The target is a flavodoxin-like domain-containing protein from unclassified Candidatus Omnitrophota.

Target sequence: MKTAIIYYSYTGNTHHVTQVIDNILKEMGDEVVIVRIRPLKEATNFLIQCKEAFFDSKPALYRTLLDLKDFDRIFLGSPVWAFKPAPAVNTYLDNCGSLEGKTAVCFVTYGSGAGKEKALEIMEKVLQTKGARVIAKVSFQQGEDAANIKRKLSGILSK

Starting minibinder sequence: SKFERSLRNFARALRRLEEALKSGASYEELEEALKEAFEALKEVFKEMEKEGIEEDDEEFQELAKRLPALMARVSEAAEKRNQ

Computed backbone of the complex, before any changes:
Amino acid sequence: MKTAIIYYSYTGNTHHVTQVIDNILKEMGDEVVIVRIRPLKEATNFLIQCKEAFFDSKPALYRTLLDLKDFDRIFLGSPVWAFKPAPAVNTYLDNCGSLEGKTAVCFVTYGSGAGKEKALEIMEKVLQTKGARVIAKVSFQQGEDAANIKRKLSGILSK
Amino acid sequence: SKFERSLRNFARALRRLEEALKSGASYEELEEALKEAFEALKEVFKEMEKEGIEEDDEEFQELAKRLPALMARVSEAAEKRNQ
């Protein structure tokens, strides 16, 4: 199975989860491509992050892989910002085209846990609108270790 | 002004969140109080844009600094309940 792990990470927590997912999928025999979403201008302060999330900003991104035609499955990852996924994810989804015929997993990383379900719901809705079948929504606390991440994913990935 | 009212609403939401933390409110209550604080902050941003008020406004900045600190306390409370 060919899988893309598409993610935005600000302080490294979503990046850490991505690395664990990558290792698990490769152990299962998947071909994995990691797609890091990188905004040209980072929202480096809490208030900017809130404002961008509140108003569904679409910050410009550095060049990255947008053509997903050859993938069977995607993982979409984001931190939770003000009850929503980080806005850079919005830009990526606007530009990646159709996800028809693909399965998808949404994942978020959180601090307080407030808004994680809402953020996952938003990500799910956009992926469904683009034609993907969302097979799971999962969340990870900042600093969650690899063993816990693996345990949460084992039921989703089966086998 | 509408901006001044939005700031008062935000201050009130922050006080309610802090009171909920002090009283040992449930995680569901803390999440609702956080949601209300974020909604109040969104309204402040809307009024600032309408009035042309810059984000360096001193009263706004003093209130806004409290939200991340209160969020950290919610995270701590959630971790203690999961022990």
């Amino acid at each position: 199975m060919k899988t893309a792990i598409i993610y935005y990470s600000y302080t490294g927590n979503t990046h850490h989860v991505t690395q664990v997912i990558d290792n698990i999928l490769k152990e299962m025999g998947d071909e994995v491509v990691i797609v890091r979403i990188r905004p040209l201008k980072e929202a480096t302060n809490f208030l900017i992050q809130c404002k961008e999330a509140f108003f569904d900003s679409k910050p410009a991104l550095y060049r990255t892989l947008l053509d997903l035609k050859d993938f069977d499955r995607i993982f979409l990852g984001s931190p939770v910002w003000a009850f929503k996924p980080a806005p850079a994810v919005n830009t990526y989804l606007d530009n990646c085209g159709s996800l028809e015929g693909k399965t998808a997993v949404c994942f978020v990383t959180y601090g307080s846990g407030a808004g994680k379900e809402k953020a996952l719901e938003i990500m799910e809705k956009v992926l469904q609108t683009k034609g993907a079948r969302v097979i799971a929504k999962v969340s990870f606390q900042q600093g969650e270790d690899a063993a816990n991440i693996k345990r949460k994913l084992s039921g989703i990935l089966s086998k | 002004s509408k901006f001044e009212r939005s700031l008062r609403n935000f201050a009130r939401a922050l006080r309610r969140l802090e009171e909920a933390l002090k009283s040992g409110a449930s995680y569901e209550e803390l999440e609702e109080a956080l949601k209300e604080a974020f909604e109040a902050l969104k309204e402040v941003f809307k009024e600032m844009e309408k009035e042309g008020i810059e984000e360096d406004d001193e009263e706004f900045q003093e209130l806004a600094k409290r939200l991340p600190a209160l969020m950290a306390r919610v995270s701590e409370a959630a971790e203690k309940r999961n022990q």

All structures and binding outcomes here are predicted by computer, and none is measured in a laboratory.

Q: What does Leu41Thr, in the binder's second helix, do to the starting design?

A: Computed binding goes down sharply. Leu41 rests against the target's Cys50 and Phe54, and with threonine no reliable bound arrangement emerges. A shorter, more polar side chain probably cannot fill this hydrophobic spot. The starting design remains the running best.

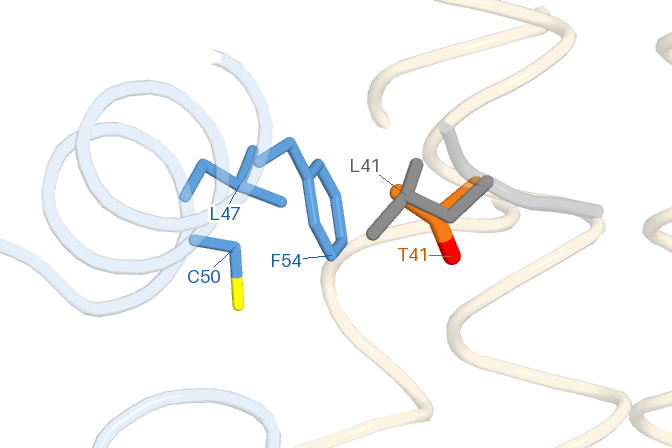
Leu41Thr is shown with the old side chain in gray, the new one in orange and target Leu47, Cys50 and Phe54 in blue. In every panel, a dashed line is a polar contact in that particular model; the discussion ignores those that don't recur across predictions.

Q: How about Pro68Gln, in the third helix?

A: This candidate is a better predicted binder and becomes the running best. Both side chains touch target Phe46, and binder Glu79 loses a hydrogen bond to target Gln141, so contacts do not explain the gain. Proline lacks the backbone NH that a helix uses for hydrogen bonding, and replacing it may steady this one.

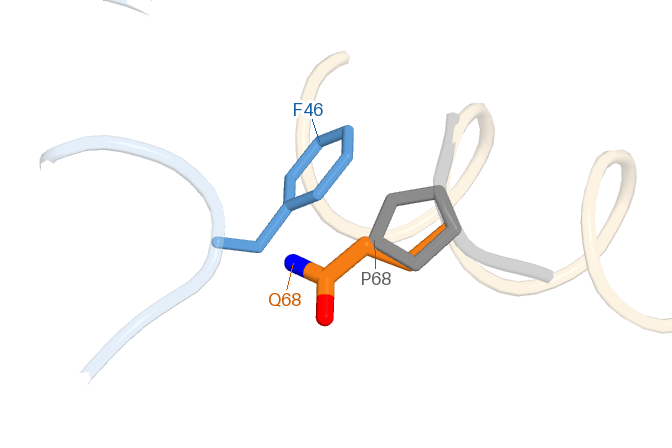
Pro68Gln is shown beside target Phe46.

Q: What if Glu79Arg reverses a charge farther along that helix?

A: Computed binding goes up, and the substitution is kept. Arginine lies against target Gln141, as glutamate does. Nearby, binder Ser75 gains a backbone hydrogen bond to that glutamine, and binder Asn82 bonds to target Tyr110. These gains may outweigh the contacts lost by binder Tyr27 and Glu31, and Glu31's new closeness to the like-charged target Glu117.

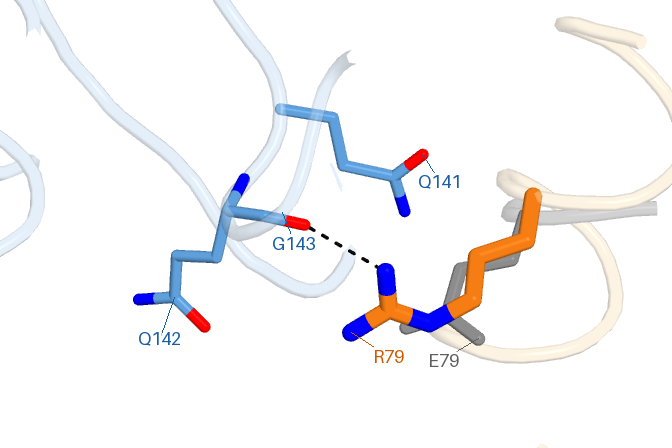
Glu79Arg appears with target Gln141, Gln142 and Gly143.

Q: How do Phe38Leu and Phe45Asp in the second helix fare with Met71Leu in the third?

A: They make a far poorer predicted binder, with no trustworthy placement on the target. In the running best, Phe38 meets target Phe46, Cys50, Phe54, Ala82 and Phe83, Phe45 covers target Leu47, Lys51, Phe54 and Phe55, and Met71 touches target Phe46. Removing both rings and adding a charge probably spoils this largely nonpolar fit, though no one substitution can be blamed.

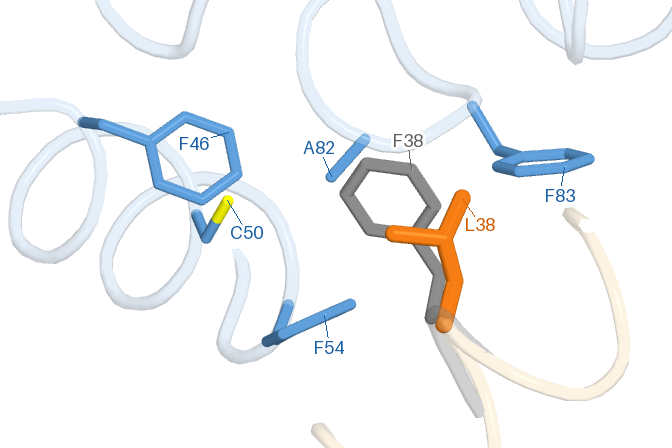
Phe38Leu is laid onto the earlier design's pose, among target Phe46, Cys50, Phe54, Ala82 and Phe83.

Q: What follows from Phe60Leu, Ala78His and Asn82Ser, all in the third helix?

A: Computed binding is about level, so the running best stands. Leucine preserves Phe60's contact with target Leu47. Ser82 gives up asparagine's hydrogen bonds to target Tyr110 and Gln141, while His78 leans on and bonds to that tyrosine, where alanine only grazes the target. The gains and losses may cancel.

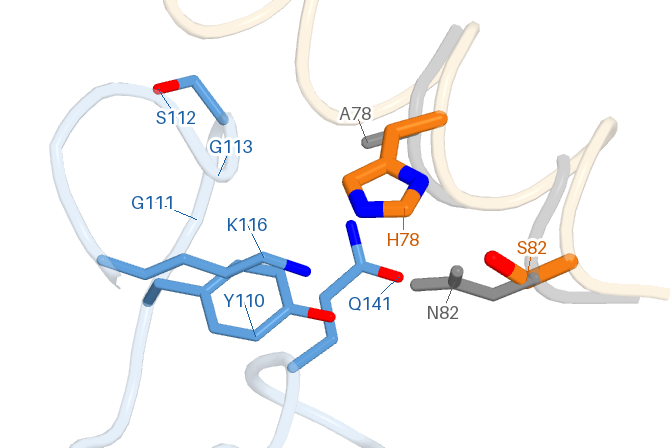
Ala78His and Asn82Ser are drawn with target residues including Tyr110, Ser112 and Gln141.

Q: And Tyr27Asn and Phe45Gln in the second helix, with Ala78Thr in the third?

A: Computed binding goes far down, and the complex cannot be modelled with confidence. The candidate removes the tyrosine that hydrogen-bonds to the backbone of target Ser112, replaces the Phe45 ring with an amide, and enlarges the lightly engaged Ala78. The lost ring is a plausible cause, but it is not isolated here.

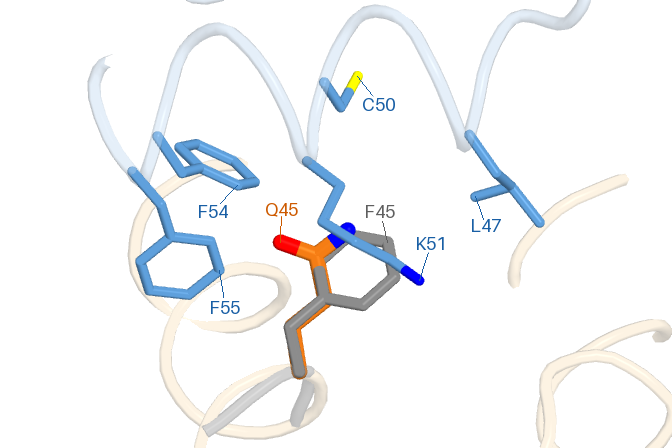
Phe45Gln is overlaid on the earlier design's pose, near target Leu47, Lys51, Phe54 and Phe55.

Q: What happens when Phe45Trp joins Glu55Leu in the loop and Ala64Arg in the third helix?

A: The result is a much poorer predicted binder that finds no convincing position. Leucine cannot keep Glu55's salt bridge to target Lys51, and arginine puts bulk and charge where Ala64 meets target Leu47. Tryptophan is aromatic but may be too large for Phe45's place. Any of these could contribute.

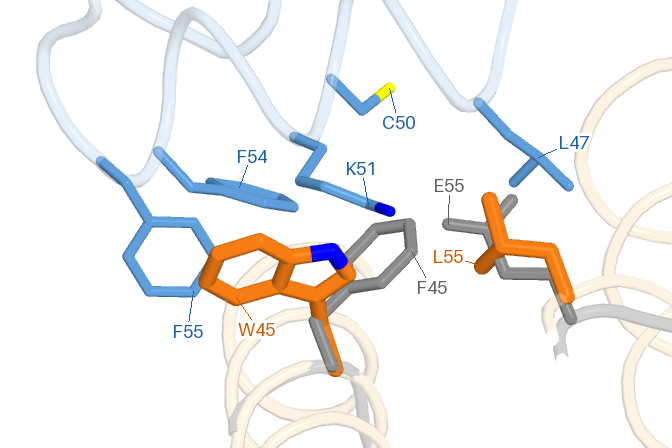
Phe45Trp and Glu55Leu are laid onto the earlier design's pose, beside target Leu47, Lys51, Phe54 and Phe55.

Q: Where do Glu31Trp in the second helix and Ser75Asn and Arg79Met in the third take the design?

A: Computed binding goes down. Trp31 keeps glutamate's contact with target Ala114, removes the like charge near target Glu117, and reaches target Gly113 and the Ser112 backbone. Asn75 retains serine's bond to that backbone. However, binder Tyr27 loses its own bond there, binder Asn82 lets go of target Tyr110, and Met79 only brushes target Gln141. These losses may dominate.

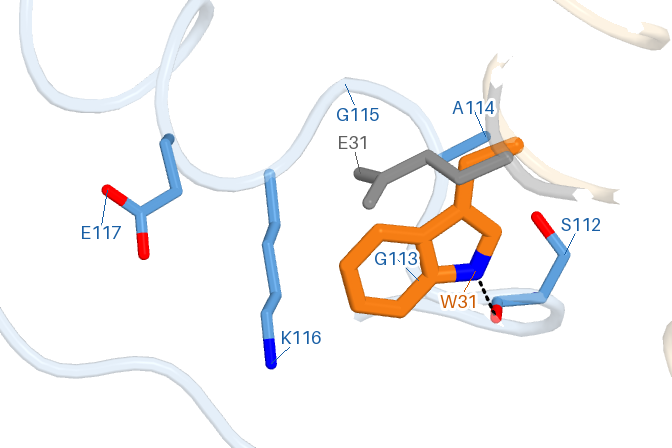
Glu31Trp is shown along the target stretch from Ser112 to Glu117.

Q: What does Phe45Lys do by itself?

A: It gives a far poorer predicted binder, with no dependable bound structure. A flexible, positive side chain replaces the ring lying across target Leu47, Lys51, Phe54 and Phe55. This isolates position 45: the likely cost is lost hydrophobic packing, perhaps worsened by repulsion from the target's lysine.

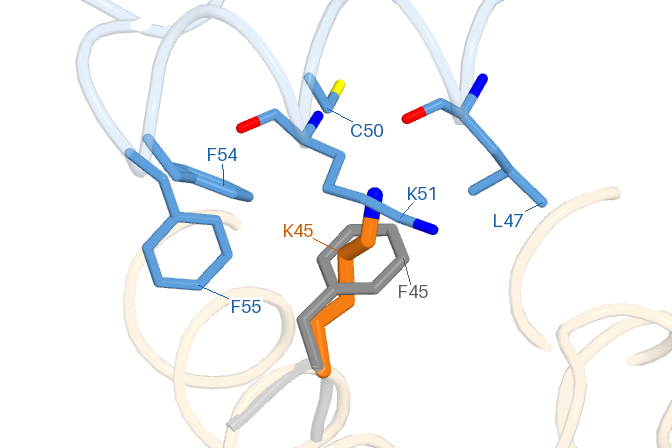
Phe45Lys is overlaid on the earlier design's pose, with target Leu47, Lys51, Phe54 and Phe55.

Q: How does Lys35Tyr in the second helix fare with Ala64Gly and Met71Val in the third?

A: Computed binding goes up, and all three enter the running best. Tyr35 takes over lysine's contact with target Phe83, while the smaller Gly64 and Val71 mostly withdraw from target Leu47 and Phe46, respectively. Binder Glu31 regains target Phe83 and a bond to the target's Gly115 backbone, though some hydrogen bonds elsewhere disappear. Ring against ring may help, but the credit belongs to the set.

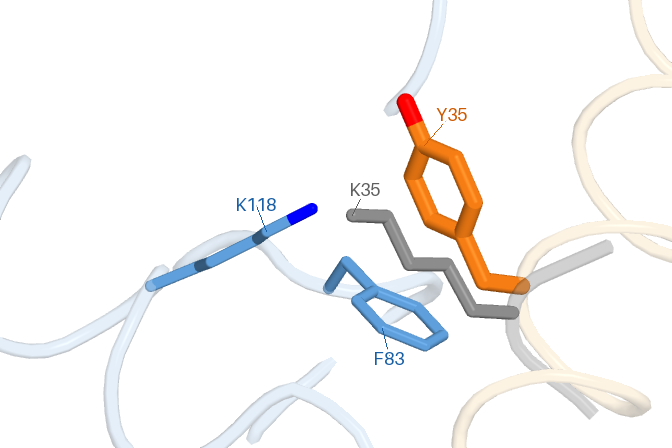
Lys35Tyr appears with target Phe83 and Lys118.

Q: What about Tyr27Met and Ser75Asp, together with Glu54Pro in the loop?

A: Predicted binding hardly moves, and none is kept. Met27 loses tyrosine's bond to the backbone of target Gly113 and only skims target Ser112. Asp75 holds target Gly111 and Ser112 as serine does, and binder position 54 has no lasting contact either way. The tyrosine's bond seems dispensable in this combination.

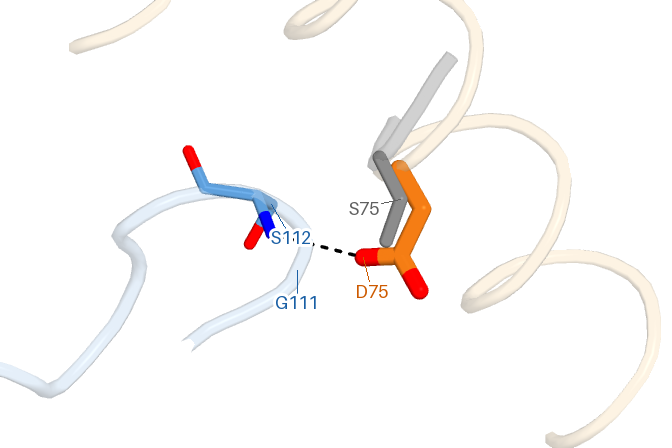
Ser75Asp is drawn beside target Gly111 and Ser112.

Q: What is the effect of Glu49Ala, late in the second helix?

A: The candidate is about as good a predicted binder, and the running best is unchanged. Neither side chain steadily engages the target, which probably explains the tie.

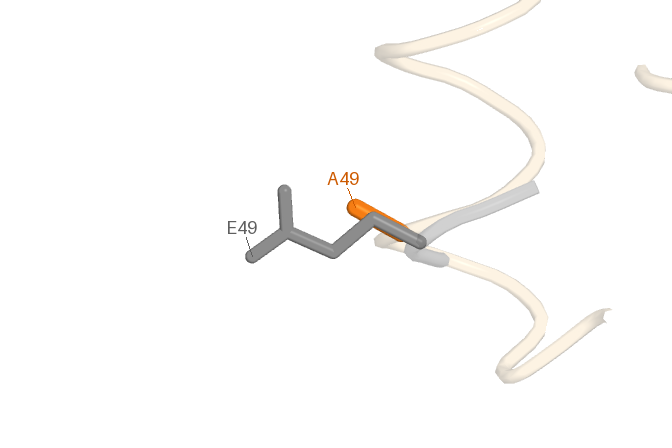
Glu49Ala is shown with no target residue close enough to draw.

Q: How does the design respond to Phe45Asn?

A: It becomes a poorer predicted binder. Asparagine still touches target Lys51 and Phe55 but loses the ring's reach to target Leu47 and Phe54. A new salt bridge from binder Glu49 to target Lys51 apparently cannot replace that nonpolar coverage.

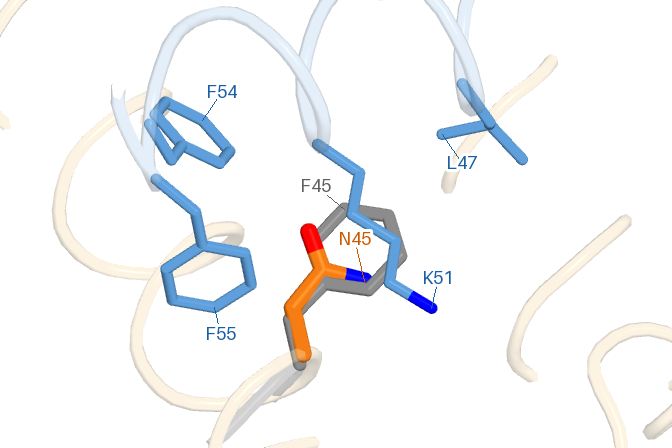
Phe45Asn appears with target Leu47, Lys51, Phe54 and Phe55.

Q: What comes of Leu67Phe, in the third helix?

A: Computed binding stays about the same, and leucine remains. Either residue meets target Phe46, but binder Phe38 now loses its contact there, so one ring may simply displace another.

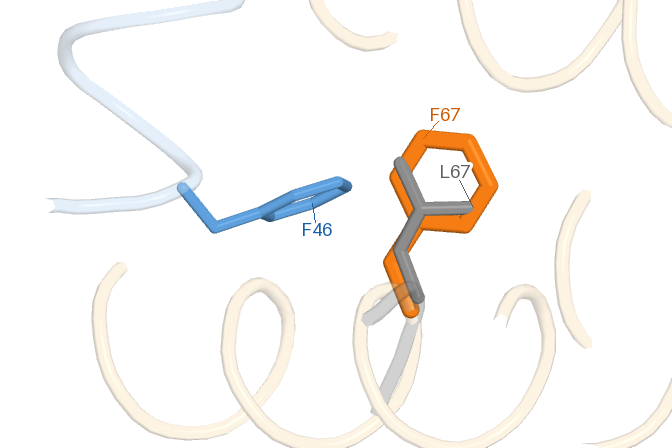
Leu67Phe is shown next to target Phe46.

Q: And Asn9Arg, in the first helix?

A: Predicted binding is essentially unchanged, and the substitution is not adopted. Neither residue makes a sustained contact with the target, so the added charge probably has little to act on.

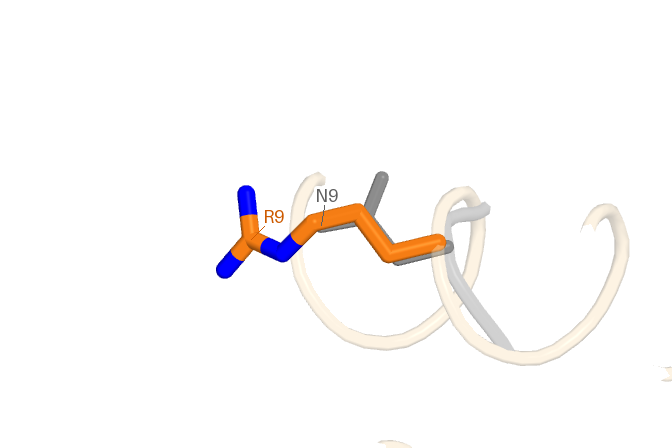
Asn9Arg appears with no target residue near enough to include.

Q: What if Glu31Asp shortens an acidic side chain in the second helix?

A: Computed binding holds roughly steady, and glutamate stays. Aspartate keeps the bond to the backbone of target Gly115, loses contact with target Phe83 and Ala114, and sits near the negative target Glu117. The retained bond may matter more than the lost packing.

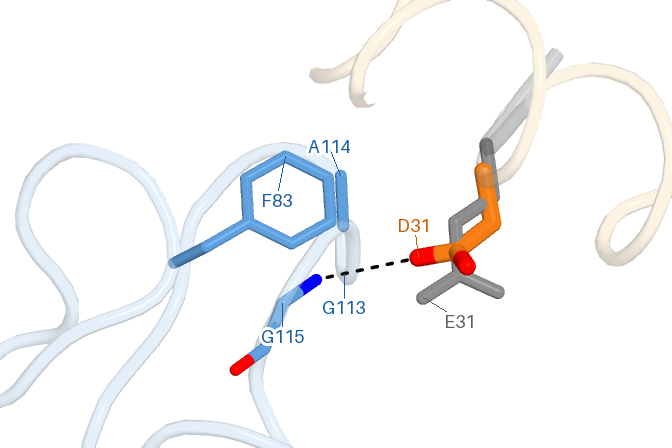
Glu31Asp is drawn with target Phe83, Gly113, Ala114 and Gly115.

Q: How does Leu34Phe fare, one turn along that helix?

A: It is a comparable predicted binder, leaving the running best in place. Both side chains sit against target Phe83 and Ala114, so the larger ring finds no new partner.

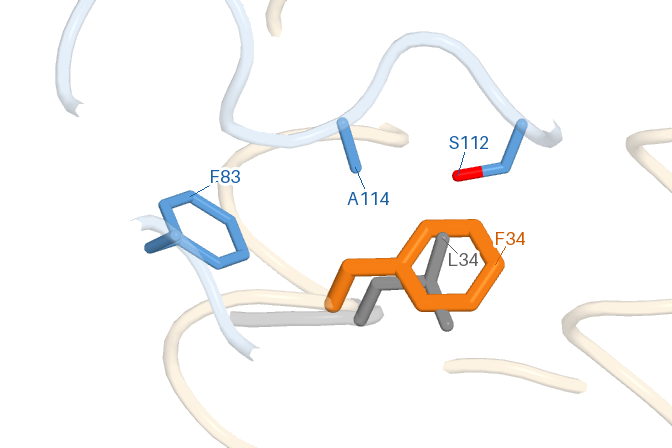
Leu34Phe is shown with target Phe83, Ser112 and Ala114.

The overall best design carries Lys35Tyr, Ala64Gly, Pro68Gln, Met71Val and Glu79Arg, and is a far better predicted binder than the start.

Final sequence: SKFERSLRNFARALRRLEEALKSGASYEELEEALYEAFEALKEVFKEMEKEGIEEDDEEFQELGKRLQALVARVSEAARKRNQ

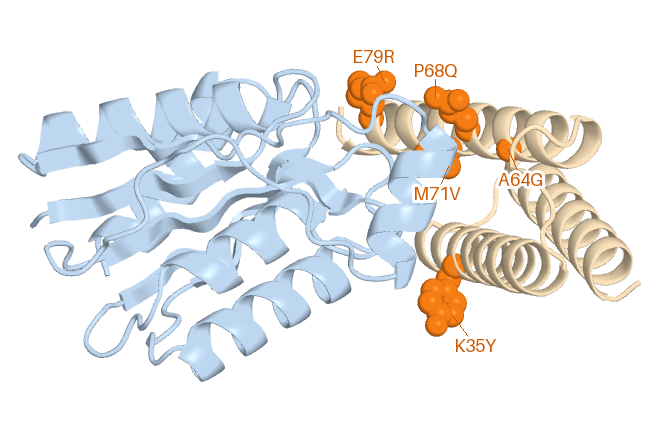
The whole final complex shows the target in pale blue, the binder in pale orange and the side chains that differ from the start as orange spheres.

The predictions favor a binder that covers the target's Phe46, Leu47, Cys50, Phe54, Phe55 and Phe83 with nonpolar side chains. Binder Leu41 and Phe45 have the clearest support, since single polar replacements lower computed binding at both. Binder Phe38 also makes broad contact, though it is changed only in combination. Around this core, binder positions 34, 60 and 67 accept leucine or phenylalanine, Tyr35 is favored together with small residues at 64 and 71, and Glu55 pairs with target Lys51.

Along the target's Gly111 to Gly115 loop, binder positions 27, 31 and 75 offer hydrogen bonds to the backbone and tolerate some variation. In the binder's third helix, the predictions prefer glutamine to proline at 68 and arginine to glutamate at 79. They show no gain from the substitutions at 9 and 49, which lack steady contacts, and they argue most strongly against polar or charged replacements in the hydrophobic center of the interface.